Student: The target is coenzyme F420H(2) oxidase (FprA) from Methanobrevibacter arboriphilus: VTIVYDTMHYSTQKMAHEIAEGIMAEGYDVEMFFLHEDERSEIVKSILDSKAIAIGAPTINDEPYPSIGDLMYYLKGLRFERTGIKRKAVTFGSMGGKGGTPASLGKDLGEYGFDVVDTCEVYYVPDEEENKACFKLGQKLVEEAKKI

The starting antibody Fv, numbered sequentially along each chain, is: VH: QVQLVQSGAEVKKPGASVKVSCKASGYTFTHYYIHWVRQAPGQGLEWMGRINPSSGSTKYAPRLQDRVTMTRDTSTSTVYMELSSLRSEDTAVYYCARVYYGSGSFDYWGQGTTVTVSS VL: DVVMTQSPLSLPVTLGQPASISCKSSQSLVYSDGNTYLNWFQQRPGQSPRRLIYKVSNRDSGVPDRFSGSGSGTDFTLKISRVEAEDVGVYYCMQGTHFPYTFGQGTRLEIK

Structure prediction before any mutation:
Amino acid sequence: VTIVYDTMHYSTQKMAHEIAEGIMAEGYDVEMFFLHEDERSEIVKSILDSKAIAIGAPTINDEPYPSIGDLMYYLKGLRFERTGIKRKAVTFGSMGGKGGTPASLGKDLGEYGFDVVDTCEVYYVPDEEENKACFKLGQKLVEEAKKI
Amino acid sequence: QVQLVQSGAEVKKPGASVKVSCKASGYTFTHYYIHWVRQAPGQGLEWMGRINPSSGSTKYAPRLQDRVTMTRDTSTSTVYMELSSLRSEDTAVYYCARVYYGSGSFDYWGQGTTVTVSS
Amino acid sequence: DVVMTQSPLSLPVTLGQPASISCKSSQSLVYSDGNTYLNWFQQRPGQSPRRLIYKVSNRDSGVPDRFSGSGSGTDFTLKISRVEAEDVGVYYCMQGTHFPYTFGQGTRLEIK
Repeated sequence: VTIVYDTMHYSTQKMAHEIAEGIMAEGYDVEMFFLHEDERSEIVKSILDSKAIAIGAPTINDEPYPSIGDLMYYLKGLRFERTGIKRKAVTFGSMGGKGGTPASLGKDLGEYGFDVVDTCEVYYVPDEEENKACFKLGQKLVEEAKKI
Repeated sequence: QVQLVQSGAEVKKPGASVKVSCKASGYTFTHYYIHWVRQAPGQGLEWMGRINPSSGSTKYAPRLQDRVTMTRDTSTSTVYMELSSLRSEDTAVYYCARVYYGSGSFDYWGQGTTVTVSS
Repeated sequence: DVVMTQSPLSLPVTLGQPASISCKSSQSLVYSDGNTYLNWFQQRPGQSPRRLIYKVSNRDSGVPDRFSGSGSGTDFTLKISRVEAEDVGVYYCMQGTHFPYTFGQGTRLEIK
């Protein structure tokens, strides 16, 4: 399972960690990528080798963050709908206002050939209940991926 | 409690290699990038590279990329940095450091490993 | 490579007086995600470096509030409002926006 995220605040990274814990609790390996630190080619290779992905980003001024947009554009060009495998996906993110980044990313991933099974969005910093929701999101992602 | 514990001091001759270990504890090892930074005697800090322990992916400073290799062992939560073709200029204290939030934001550092290169 | 230039390189200060350290980068440190990855580290004599400030102005846990960071773009400042004896050491700025990551030369803070 591949997790890719960008963050303006620590909150999105914390969500990525909780999703990863949920995946690992089901006995599966996770490769995690922070967009600033990792090369896009390494990220795409990991996605191509995975049945399931999680993509997260914060919302700025009610819009998705530009760096994640570059990755999404690249994924669009790879035409995942032609692989014959409908990979599972979740989206996640933190917000300081209106939000909506996870839903927007989910819509785009669906158009690119992914089966988006759920989203998770929190206000600022995830509380205890929101951390549990992210953990369960990771478990759900694996459960759905097993159906492939 | 987060800890990064490094292997002991090394004395090497020019042309040899050194492999320094950094064992992580107190957190989920694969969640955090590990960077290596060195400090020659009386000098400042030099970034050497980093490893993504979840994937094993590495990125090295261009001046060192031909001589440095970073690896990890997830079963022991340990990162390794190997520097080959050692020169006297490689005499330094070598640190591993964890990145929690953002690039270069090293929140925990190892205790340092002194590597001395002398004939 | 992005050059990080600190000034002064040596900073003798009287106890209880303020101190200010400048760090200038050869390129903007604003990354495409909107973050500015400018960090400050303290290295006390004989110790590993310790993070003080991340992302320009965010003070790390356990760092006294007499330390503050400010700046934007290419010009950054670390201030100590009232220097105490335990503040002796070398201070480094560091950028994580551009590959490869680079440090300033260091500023040695000493008590007069």

How does it sit?

Tutor: Every structure and outcome here is computed, not measured. The heavy chain meets the target's helical Y10, Q13, H17 and E21, its strand from E31 to F34, and its acidic loop residues E37, D38 and E39. The light chain gathers around target M8 and H36. Binder residues are marked heavy or light; the rest are the target's.

Student: Which way does affinity shift with heavy S54N and Y100N plus light D33Y, N35Q and Y37K? The original residues, in order, meet E31 and M32, bond to Y10 and Q13, lie near D6, touch T7 and M8, and rest against H36.

Tutor: Sharply downward, by prediction. No reliable pose emerges, and no single edit can be blamed.

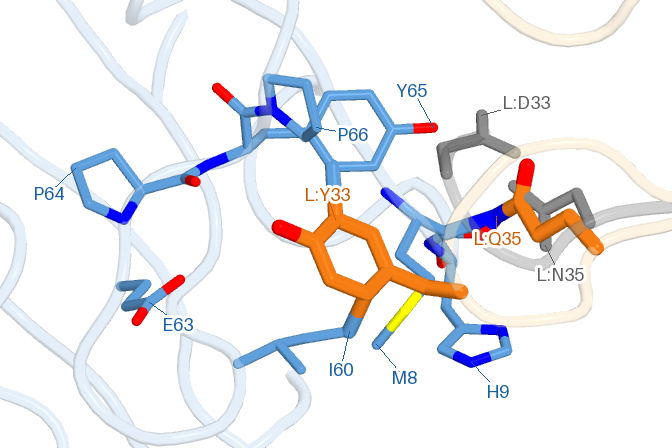
Light D33Y and N35Q near target M8 and Y65, old binder overlaid on the new pose, with old side chains gray, new ones orange and target residues blue. In every panel, a dashed line is a polar contact in that particular model; the text goes by what most predictions agree on, which may be fewer bonds.

Student: Suppose we introduce heavy H31N and Y101I with light Y37Q and G96Q. Heavy H31 touches H17, E21 and M32, heavy Y101 touches H9 and Y10, and both light residues contact H36. What happens to binding?

Tutor: Predicted binding decreases, so the start stays. The pose is uncertain, perhaps because several anchors change together.

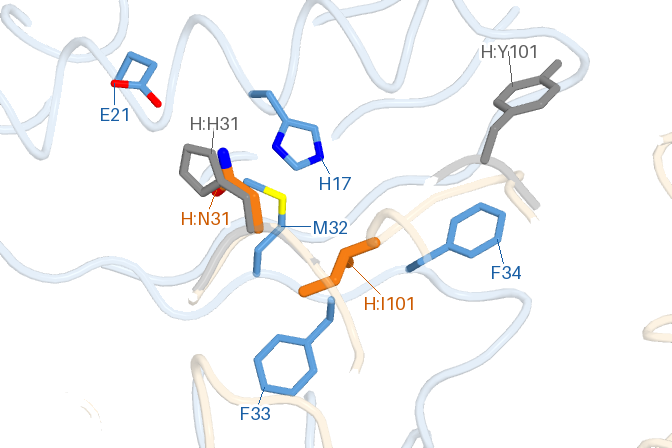
Heavy Y101I and H31N, overlaid with the old binder, near target H17, E21 and F34.

Student: Is heavy Y100S, G102W, S103G, G104S and S105G better, worse or the same? Heavy Y100 holds Y10 and Q13, and heavy S103 bonds to H36 and E37. The glycines graze F34 and E37, while heavy S105 has no lasting partner.

Tutor: Slightly better in the model, making it the best design so far. Heavy W102 lies against F34, H36 and E37 and hydrogen-bonds to E37, while the other edited positions make little contact. Its broad ring may offset the lost contacts, though no edit is isolated.

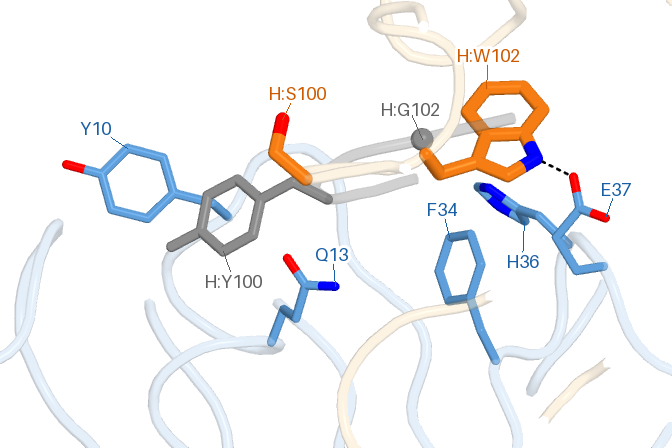
Heavy G102W and Y100S with target Y10, Q13, F34, H36 and E37.

Student: Where does affinity move with heavy S100Y and light D33Y? The serine grazes Q13, and the aspartate rests on M8.

Tutor: Neither way; predicted affinity is about unchanged, and neither edit is kept. Heavy Y100 regains Y10 and Q13, and light Y33 reaches I60, Y65 and P66. Heavy Y101 stops leaning on Y10, however, so gains and losses may cancel.

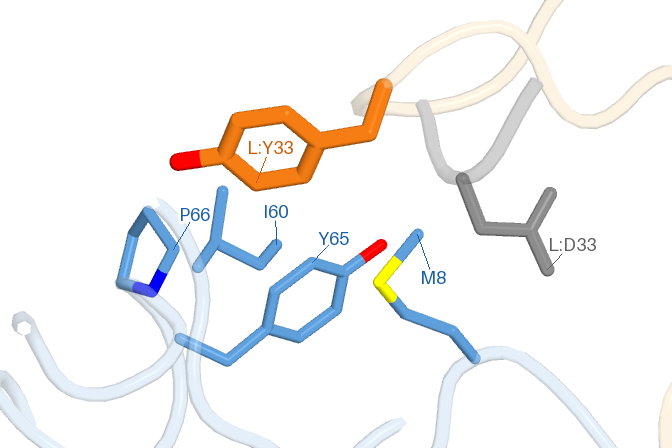
Light D33Y with target M8, I60, Y65 and P66.

Student: What happens to binding with heavy S100Y alone, replacing that serine beside Q13?

Tutor: Computed binding increases, and the edit is kept. The tyrosine covers Y10, probably burying surface that serine cannot reach, and its backbone bonds to Q13. This suggests light D33Y cancels the benefit in the previous round.

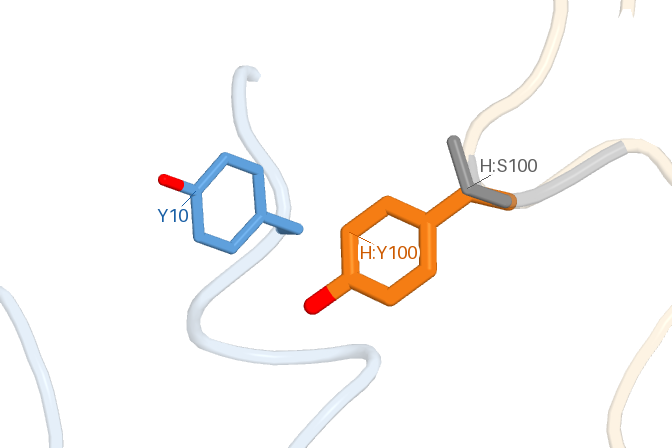
Heavy S100Y with target Y10.

Student: How do heavy N52H and S55W with light Y31N compare with the best design so far? Heavy N52 bonds to D38 and the M32 backbone, heavy S55 touches E31 and F33, and light Y31 touches H36.

Tutor: Far worse, by prediction, with no dependable pose. Larger side chains may not fit against the target's strand.

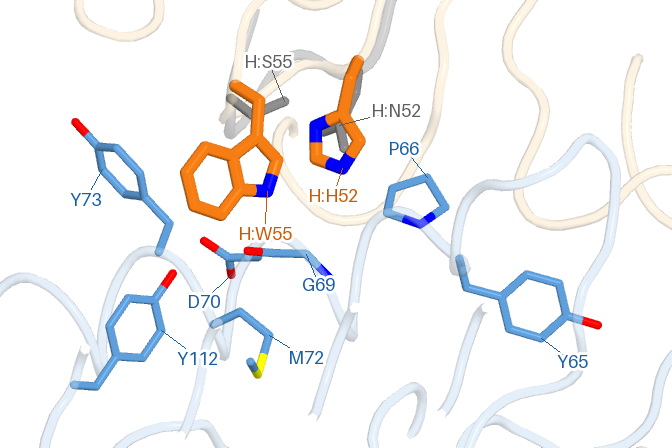
Heavy S55W and N52H, overlaid with the old binder, near target Y65, M72 and Y73.

Student: Which direction does affinity take with heavy Y100S, W102Y and G105Y? The tyrosine meets Y10 and Q13, the tryptophan covers F34, H36 and E37, and the glycine has no regular contact.

Tutor: Downward; affinity is expected to drop. Heavy Y102 turns to H9 and Y10, heavy S100 keeps only Q13, and heavy Y105 finds no partner. Vacating the tryptophan's patch plausibly contributes.

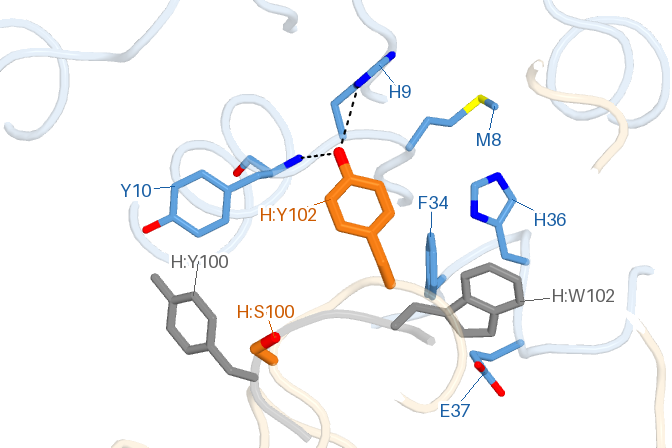
Heavy W102Y and Y100S with target H9, Y10, F34, H36 and E37.

Student: What do heavy T30Y, N52R and S55A do to binding? The threonine brushes M24 and M32, the asparagine bonds to M32 and D38, and the serine meets E31 and F33.

Tutor: Modelled binding decreases greatly, and the placement is unreliable. Both rounds changing heavy N52 and S55 fare badly, hinting that these small polar residues suit the strand.

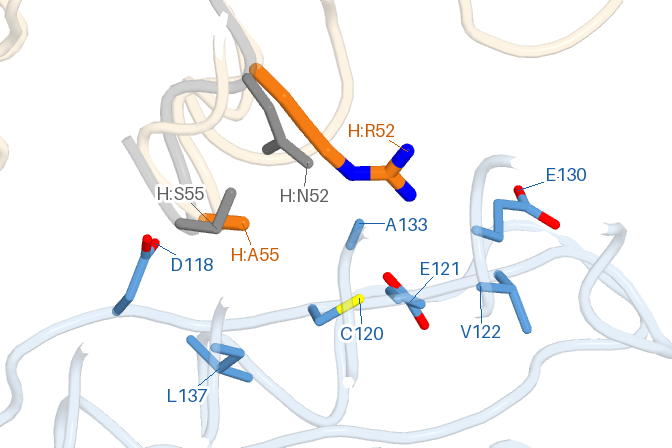
Heavy N52R and S55A, overlaid with the old binder, near target D118, E121 and E130.

Student: Is heavy Y100S with light R59L and F99R better, worse or the same? The tyrosine contacts Y10 and Q13; neither light residue steadily touches the target.

Tutor: Better, by prediction, and all three carry forward. Light R99 forms a salt bridge with E37, heavy S100 keeps the backbone bond to Q13, and light L59 stays out of contact. Positive charge beside the acidic loop is the likeliest explanation, although it is not tested alone.

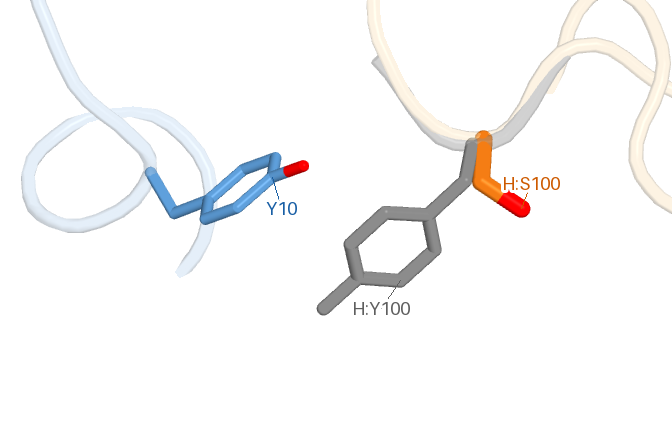
Heavy Y100S with target Y10.

Student: How does affinity shift with heavy S55K plus light D33Y and K55E? Heavy S55 touches E31 and F33, light D33 now rests on Y65, and light K55 has no stable partner.

Tutor: Steeply downward in the prediction. Heavy K55 pairs with E31 and keeps F33, light Y33 meets M8 and Y65, and light E55 stays free. Heavy Y101 loses its bond to M8, but the contacts hardly explain so large a drop.

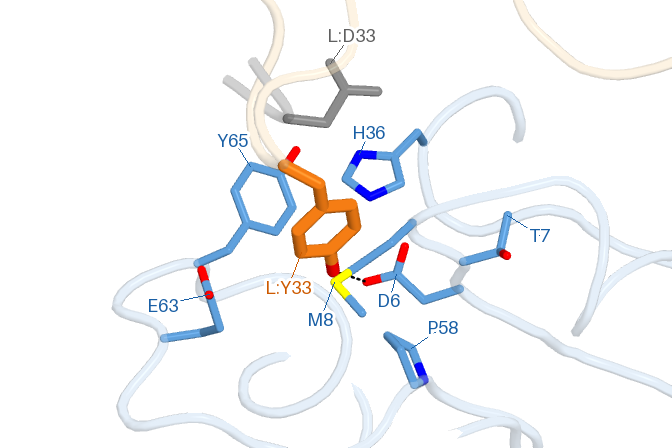
Light D33Y with target D6, M8, H36 and Y65.

Student: Suppose heavy R50N and light R99A go in. Both arginines form salt bridges with E37, the heavy one with D38 too. What happens to binding?

Tutor: Predicted binding decreases. Heavy N50 only hydrogen-bonds to E37, light A99 loses contact, and heavy K59 moves its salt bridge from E39 to E37. One lysine apparently cannot satisfy the whole acidic loop.

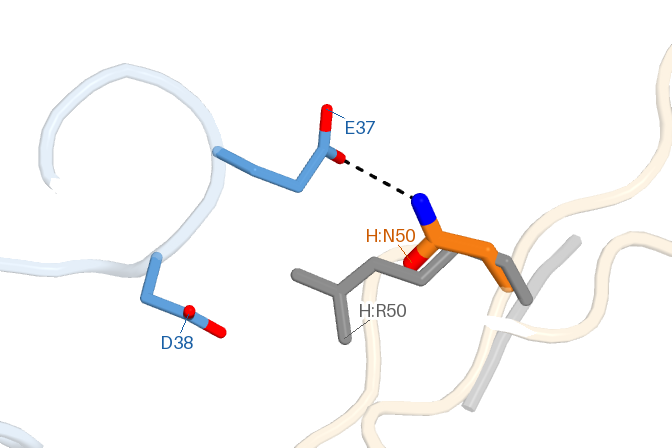
Heavy R50N with target E37 and D38.

Student: How does heavy V99M with light D33Y and K55E compare? Of the old residues, only light D33 has a steady contact, with Y65.

Tutor: About the same, as computed, so the best design so far stands. Light Y33 bonds to D6 and S67 and nestles among M8, H36, Y65 and P66. Light E55 grazes M8, and heavy M99 has no partner. More contacts need not mean better predicted binding.

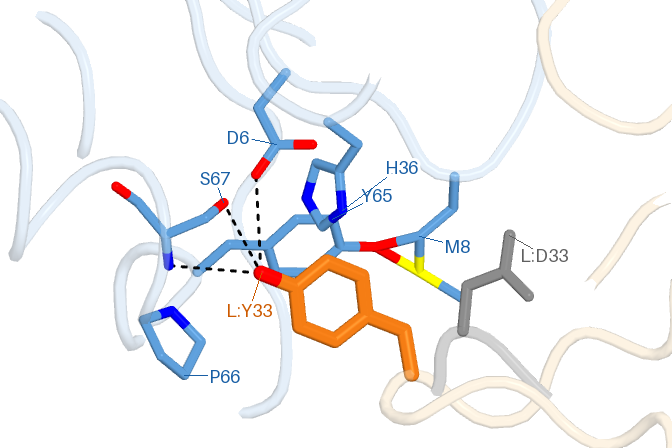
Light D33Y with target D6, M8, H36, Y65, P66 and S67.

Student: Which way does affinity go with heavy S54K and K59Y? The serine lies against E31 and M32 and bonds to the M32 backbone. The lysine forms a salt bridge with E39 and bonds to the E37 backbone.

Tutor: Far downward, by prediction. The pose is too uncertain to assign new contacts. A long lysine may crowd the strand, and the tyrosine removes a positive charge beside the acidic loop, but the two effects cannot be separated.

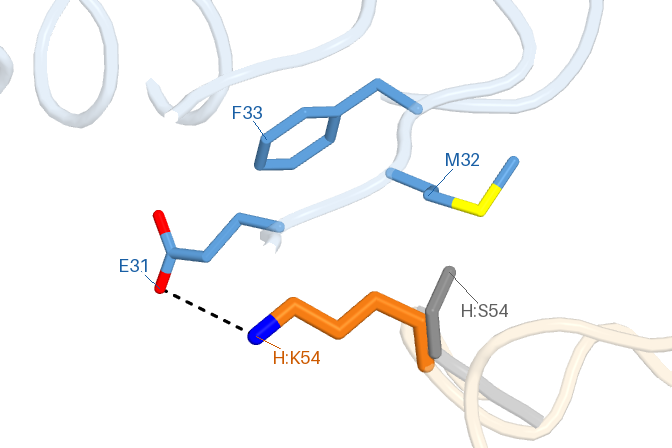
Heavy S54K, overlaid with the old binder, near target E31, M32 and F33.

Student: What happens to binding with heavy V99F, light D33Y and light K55E? Only the aspartate starts in steady contact, at Y65.

Tutor: Computed binding decreases sharply. Heavy F99 reaches M8 and E37, light Y33 meets I60, Y65 and P66, and heavy H31 loses hydrogen bonds to H17 and E21. Only phenylalanine versus methionine separates this from the heavy V99M round, so the rigid ring may shift the binder against the helix.

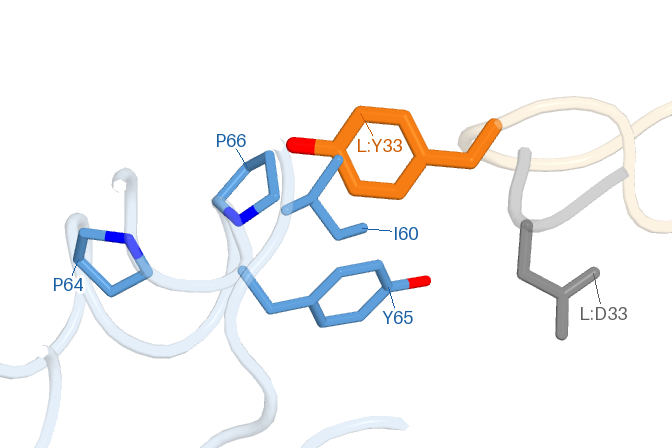
Light D33Y with target I60, P64, Y65 and P66.

Student: Which design is best overall?

Tutor: The one carrying heavy Y100S, G102W, S103G, G104S and S105G with light R59L and F99R. It is predicted to bind far better than the start, with moderate confidence in its interface: VH: QVQLVQSGAEVKKPGASVKVSCKASGYTFTHYYIHWVRQAPGQGLEWMGRINPSSGSTKYAPRLQDRVTMTRDTSTSTVYMELSSLRSEDTAVYYCARVSYWGSGFDYWGQGTTVTVSS VL: DVVMTQSPLSLPVTLGQPASISCKSSQSLVYSDGNTYLNWFQQRPGQSPRRLIYKVSNLDSGVPDRFSGSGSGTDFTLKISRVEAEDVGVYYCMQGTHRPYTFGQGTRLEIK

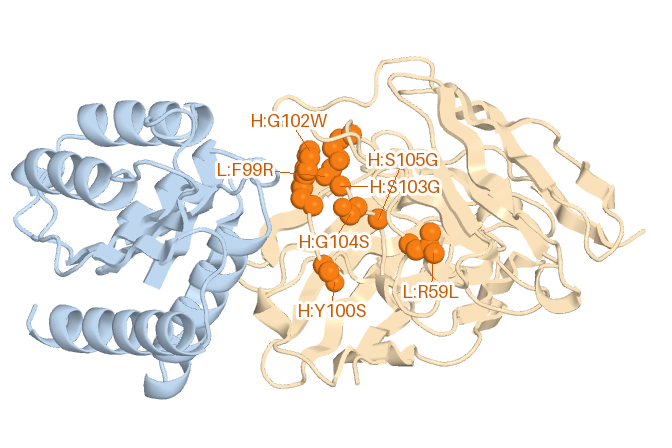
The whole final complex, target pale blue and binder pale orange, with side chains that differ from the start as orange spheres.

Student: What does this target want from a binder?

Tutor: The predictions favor positive charge facing E37, D38 and E39, from heavy R50, heavy K59 and light R99, and a broad ring, heavy W102, over F34 and H36. They favor keeping small polar residues at heavy 52, 54 and 55 along the strand. Heavy H31 holds H17 and E21, while tyrosines at heavy 33, heavy 101 and light 31 cover D38, Y10 and H36. Tyrosine at heavy 100 helps when modelled alone, though the best design has serine.

They disfavor stripping the arginines that face E37, adding bulk beside the strand and putting phenylalanine at heavy 99, and light D33Y never accompanies an improvement. Most edits come in groups, so these preferences remain inferences.